# Designing a nanobody against a 4Fe-4S ferredoxin-type domain-containing protein

Target sequence: MPKKRYKIEYDPQACIGAGPCAAVSPEQWYLDEQRKAHAKGGIKNKATGHEILECDEAELDEHMNAAVSCPVQVIKIFDQETGKQLV

Starting nanobody, numbered sequentially along the chain: EVQLVESGGGLVQAGGFLRLSCELRGSTADRPFDAWFRQAPGKEREFVAGMNSKTYYAEFVKGRFTISRDNAKSTVYLQMSSLKPEDTAIYFCARGELRRIDGTYKKYAYWGRGTQVTVSS

Co-folded model of the target and the binder:
């Protein structure tokens, strides 16, 4: 089966509080009880603490908007077909 | 090249209002996002309001603050009303940009120096 084209990597330890990503992209991002943002469906890598999610073209724009809204580089997005980092 | 200059902070009584301004110079970026954040003593910096083609607000702000932009003046505003002592903080203007470089987007983030808002009871 085809894997999804895009990978989102998020570092919650670098987040500077209740981030704008949940406000900007509420269908894809939420705030937990400690007011830290998370992507829905993200899987935590216990070794790094980073959260990993894959998506296709339908969700990409919302994740791009979330990434640009955050004032630090805590959300990275990769195009797995070309190998390029989009954000 | 991108500079953000805040103004409009000050001391105000509870129930009062202030208008914060952020002048943005430089940059014609793809997909810009303009925002206000705040940081109270002993607390983490938190999102207050932001905009691109739409406006967005933190839950604690809804109904009391309005973000707006005057493109002719390259200025982003935060109109604050019904101010409370817990709104006391340094308010920071921020801009996030994506710039296309060789088919790849690069994210750039810019901050102003902050402006103090103090709300007395």
């Amino acid at each position: 089966m085809p894997k999804k084209r895009y990978k989102i990597e998020y570092d919650p330890q670098a987040c500077i509080g209740a981030g704008p990503c949940a406000a900007v992209s509420p269908e894809q991002w939420y705030l937990d009880e400690q007011r830290k943002a998370h992507a829905k469906g993200g899987i935590k890598n216990k070794a790094t603490g980073h959260e990993i999610l894959e998506c296709d073209e339908a969700e990409l724009d919302e994740h791009m908007n979330a990434a640009v809204s955050c004032p630090v580089q805590v959300i990275k997005i990769f195009d797995q077909e070309t190998g390029k980092q989009l954000v | 090249e991108v500079q953000l200059v805040e103004s409009g902070g000050g001391l105000v009584q509870a129930g009062g209002f202030l208008r914060l301004s952020c002048e943005l110079r430089g940059s014609t970026a793809d997909r810009p996002f303009d925002a206000w954040f705040r940081q109270a003593p002993g607390k983490e910096r938190e999102f207050v309001a932001g905009m691109n083609s739409k406006t967005y607000y933190a839950e604690f702000v809804k109904g009391r603050f309005t973000i707006s932009r005057d493109n002719a003046k390259s200025t982003v505003y935060l109109q604050m009303s019904s101010l409370k002592p817990e709104d006391t903080a340094i308010y920071f203007c921020a801009r996030g940009e994506l710039r296309r470089i060789d088919g790849t987007y690069k994210k750039y983030a810019y901050w102003g120096r902050g402006t103090q808002v103090t709300v007395s009871s």

All structures and effects described here come from computation, and none has been measured in an experiment.

## CDR3, CDR1 and the target's helical face

What does D102E, in the binder's CDR3, do to the starting design?

Prediction: Affinity is expected to stay about the same. Neither aspartate nor the longer glutamate makes a lasting contact with the target, so the charge seems to have no partner at either length. The starting design remains the best design so far.

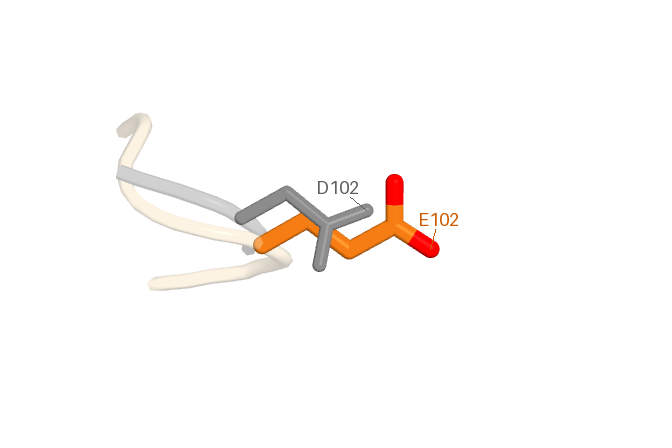
D102E, with no target residue near enough to draw; close-ups show the old side chain in gray, the new one in orange and target residues in blue. Each close-up shows one of several predicted models, with close polar atoms joined by dashes; the description keeps to bonds found in a majority of the models.

How does the binder respond to L98V, also in CDR3?

Prediction: Predicted affinity falls. L98 rests against V68 on a target helix, whereas the valine mutant cannot be placed on the target with confidence. Valine is also nonpolar but is shorter and branches closer to the backbone, so it may lack the reach this site needs. L98 stays.

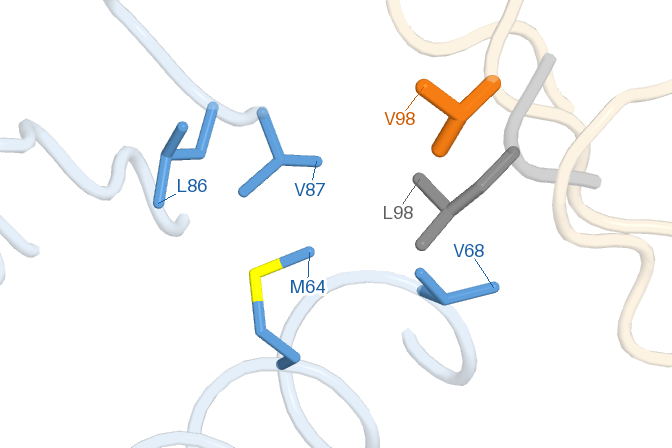
L98V beside target M64, V68, L86 and V87.

What happens with F33R in CDR1?

Prediction: This swap brings a large predicted loss. The F33 ring lies against target V24 and S69, both in helices, and with arginine the model finds no reliable binding arrangement. A flexible, charged side chain is probably a poor substitute for a flat, nonpolar ring on this uncharged patch. F33 is retained.

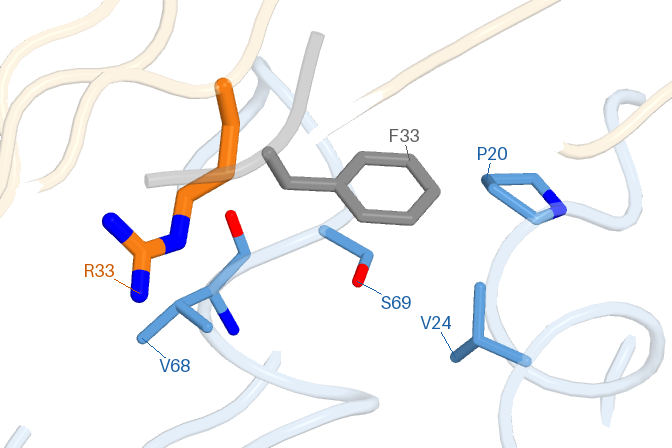
F33R with target P20, V24, V68 and S69.

And what about P32Y, one position earlier?

Prediction: Predicted affinity rises. The proline has no consistent contact with the target, while the tyrosine grazes target V68. So light a touch hardly explains the gain, and removing proline's constraint on the CDR1 backbone may also matter. This mutant becomes the best design so far.

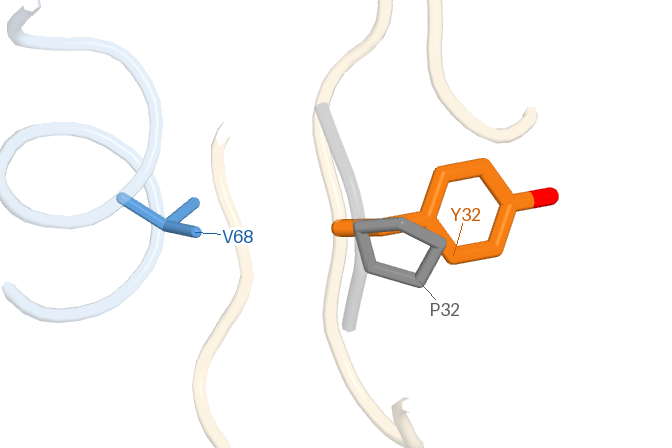
P32Y near target V68.

## CDR3 and the target's C-terminal strand

How does the CDR3 pair L98F/Y105W fare?

Prediction: The pair is expected to hurt. In the best design so far, L98 meets target V68 and V87, while Y105 leans on target M64 and forms a backbone-to-backbone hydrogen bond with L86 in the target's C-terminal strand. The mutant's position on the target is uncertain. The bulkier side chains may crowd this region, but neither swap can be blamed individually, and both are dropped.

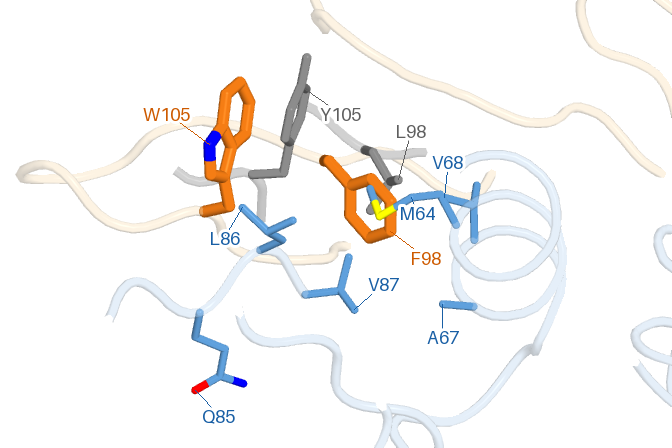
L98F/Y105W with target M64, A67, V68, Q85, L86 and V87.

What comes of combining swaps in CDR1 and CDR3, as Y32N/E97I?

Prediction: There is no clear change in predicted affinity. Asparagine gives up the tyrosine's faint contact with target V68, and isoleucine at 97 skims V68 much as glutamate does. Perhaps position 32 does not need a ring, or perhaps the two effects cancel. The design keeps Y32 and E97.

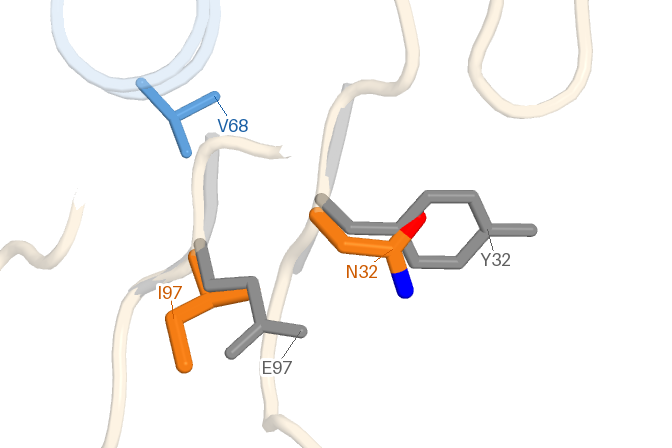
Y32N/E97I near target V68.

Does T104I, in CDR3, make a difference?

Prediction: Predicted affinity holds steady. Threonine brushes target K84 and Q85, and isoleucine only brushes Q85. At this polar edge of the interface, the larger nonpolar side chain seems to find little to bury. The swap is not adopted here.

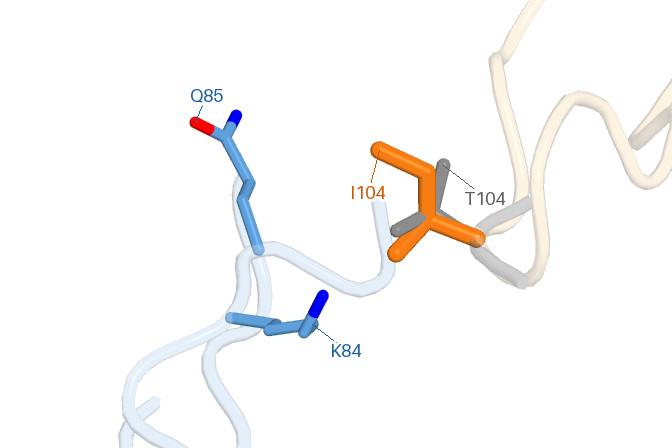
T104I next to target K84 and Q85.

What is the effect of Y105L?

Prediction: The swap is expected neither to help nor to hurt. Tyrosine's contact with target M64 and its backbone hydrogen bond to target L86 give way to glancing contacts with both residues. The thinner contacts do not explain the level result, though it suggests that the aromatic ring is dispensable. Y105 remains.

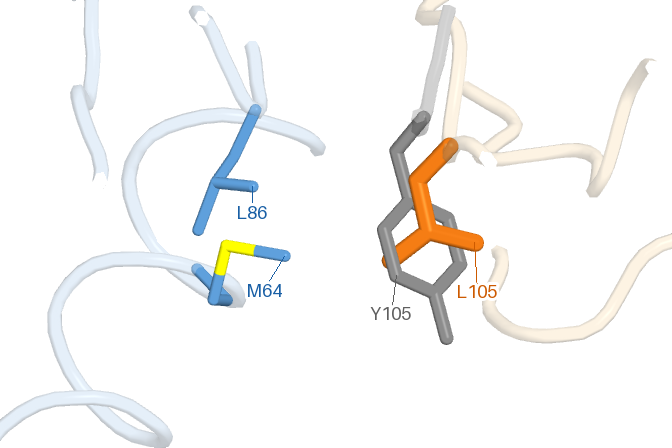
Y105L with target M64 and L86.

## Around target V68 and S69

What follows from placing a charge in CDR3 with L98E?

Prediction: The result is a predicted loss. Leucine touches target V68 and V87, whereas glutamate keeps only V68. A likely cost is that the carboxylate is partly shielded from water in nonpolar surroundings, with no compensating partner. Taken with L98V, this suggests that both shape and nonpolar character matter at 98, so leucine stays.

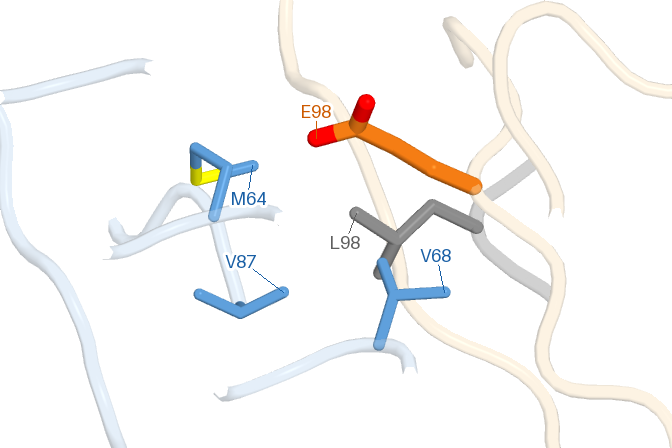
L98E with target M64, V68 and V87.

How does the binder handle serines in CDR1 and CDR3, as F33S/G103S?

Prediction: Predicted affinity falls sharply. In the best design so far, F33 covers target P20, V24, V68 and S69, while G103 just reaches target K84. No dependable model of the mutant complex emerges. Loss of the ring is a plausible cause, given F33R, but G103S is not tested alone and could contribute by restricting the loop. Neither swap is kept.

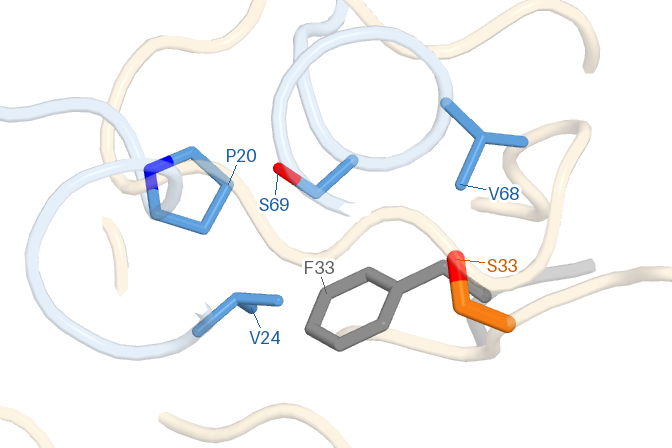
F33S, from the mutant overlaid on the earlier design's pose, with target P20, V24, V68 and S69.

What does G96L do near the start of CDR3?

Prediction: This swap is expected to help. Glycine has only a marginal contact with target V68, whereas leucine settles against target S69 and P71, where the helix runs into a loop. It probably fills space that glycine leaves empty. Binder K107 also shifts a hydrogen bond from the backbone of target V72 to that of V68. With Y32 and L96, this is now the best design so far.

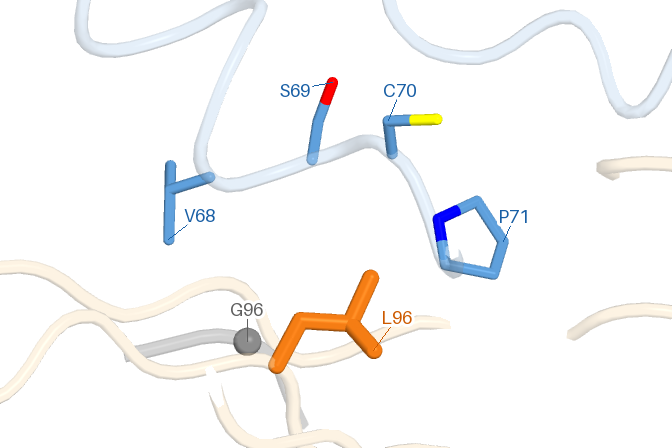
G96L with target V68, S69, C70 and P71.

How does R31K, which keeps the positive charge in CDR1, compare?

Prediction: Predicted affinity falls. R31 forms a salt bridge with target D61, hydrogen-bonds to N65 and lies along M64 and V68. Lysine retains only the M64 contact, and binder framework residue F37 loses touch with target P20. Charge alone seems insufficient: arginine's broad guanidinium group can engage neighboring polar residues together in a way that lysine's amine cannot easily match. R31 is retained.

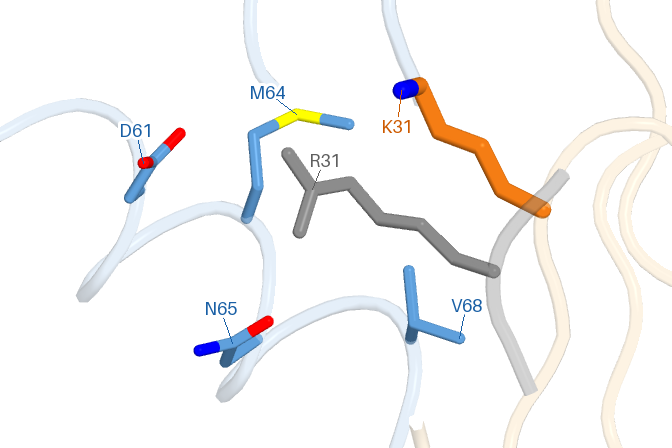
R31K with target D61, M64, N65 and V68.

## The CDR3 segment facing target M64 and L86

What happens with Y105I?

Prediction: The swap is expected to hurt. Isoleucine still contacts target L86 but loses M64 and the backbone hydrogen bond to L86, and binder K107 lets go of the target V68 backbone. Y105L gives up the same L86 bond without a predicted loss, so that bond is unlikely to be the whole explanation. Isoleucine's branch next to the backbone may fit less well here. Y105 stays.

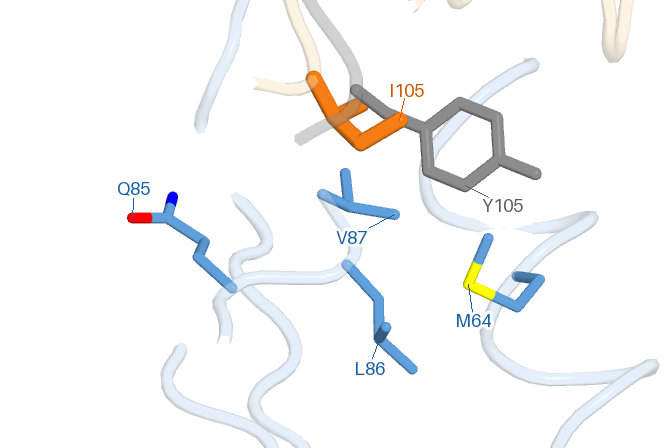
Y105I with target M64, Q85, L86 and V87.

How does L98Y/Y105G affect the interface?

Prediction: Together the swaps give a predicted loss. Y98 preserves leucine's contacts with target V68 and V87. G105, however, loses M64 and the backbone bond to L86, and only skims target Q73, Q85, L86 and V87. Binder F37 also parts from target P20. The missing side chain at 105 is a reasonable suspect, but the pair does not separate the effects. Both swaps are set aside.

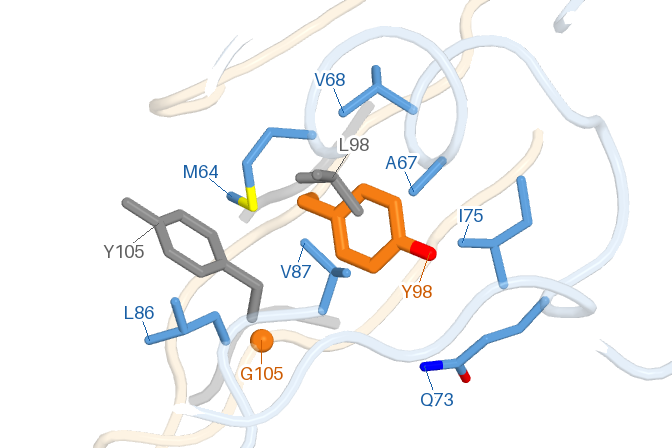
L98Y/Y105G with target M64, A67, V68, Q73, I75, L86 and V87.

What does the CDR3 combination E97L/T104I bring?

Prediction: Predicted affinity rises. The swapped positions remain peripheral, with L97 grazing target V68 as glutamate does, and I104 grazing target L86 as well as Q85. Nearby, binder L98 trades target V87 for A67, and binder K107 gains a backbone hydrogen bond with target Q73, so the loop may be seating differently. T104I alone is neutral in an earlier design and E97L is never tested alone, so neither can take the credit. Both are carried into the new best design so far.

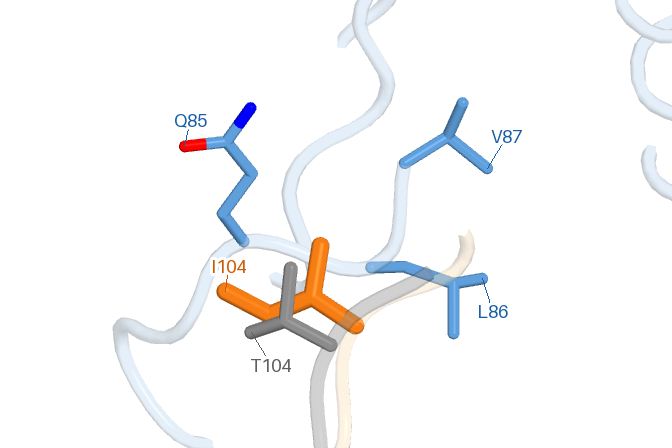
T104I, from the E97L/T104I mutant, with target Q85, L86 and V87.

What is the outcome of T28I/Y105L, spanning CDR1 and CDR3?

Prediction: Predicted affinity is essentially unchanged. Position 28 stays clear of the target with either residue. L105 keeps tyrosine's contacts with target M64 and V87 and the backbone bond to L86, though it no longer presses against L86. Binder I104 sits more closely on target Q85, while binder K107 loses its hydrogen bond to the target A67 backbone. Leucine again appears tolerated at 105, but neither swap is adopted.

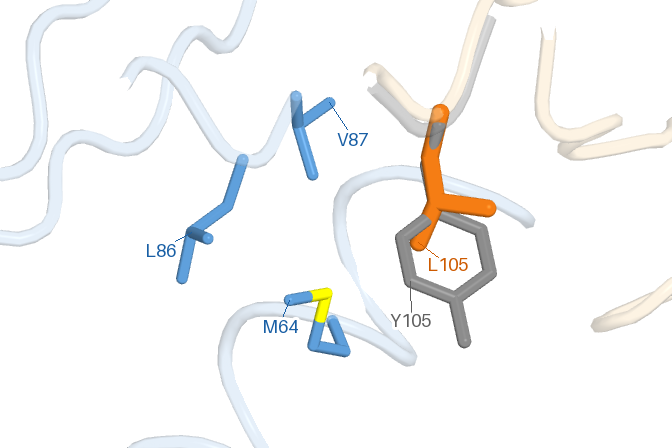
Y105L, from the T28I/Y105L mutant, with target M64, L86 and V87.

## What the target wants from a binder

The best design overall carries P32Y/G96L/E97L/T104I. It shows a large predicted gain over the start, with moderate confidence in the modelled interface.

Final sequence: EVQLVESGGGLVQAGGFLRLSCELRGSTADRYFDAWFRQAPGKEREFVAGMNSKTYYAEFVKGRFTISRDNAKSTVYLQMSSLKPEDTAIYFCARLLLRRIDGIYKKYAYWGRGTQVTVSS

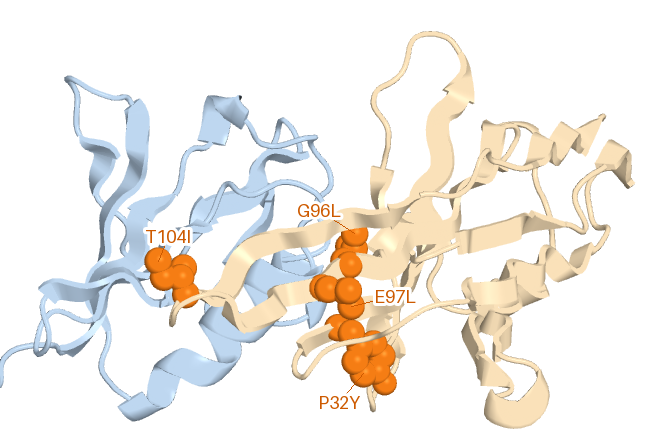
The final complex, with the target in pale blue, the binder in pale orange and the side chains that differ from the start as orange spheres.

The predictions favor a mostly nonpolar binder surface with well-placed polar anchors. In CDR1, they favor arginine at 31 for target D61 and N65, and phenylalanine at 33 over target V24 and S69. In CDR3, they favor leucine at 96 against target S69 and P71, leucine at 98 against A67 and V68, and tyrosine or leucine at 105 beside M64 and the C-terminal strand. Y32 and the L97/I104 pair are also favored, although their light contacts leave the reasons uncertain.

Other modelled contacts are never tested by a swap. Binder K107 hydrogen-bonds to the target backbone at A67, V68 and C70, while binder F37, F47, Y56 and W111 together cover target P20, A23, V24 and P71.

The predictions argue against lysine at binder position 31, arginine at 33, valine or glutamate at 98, and isoleucine at 105. Serine at 33, aromatic rings at 98, and tryptophan or glycine at 105 are also suspect, but they appear only in paired swaps.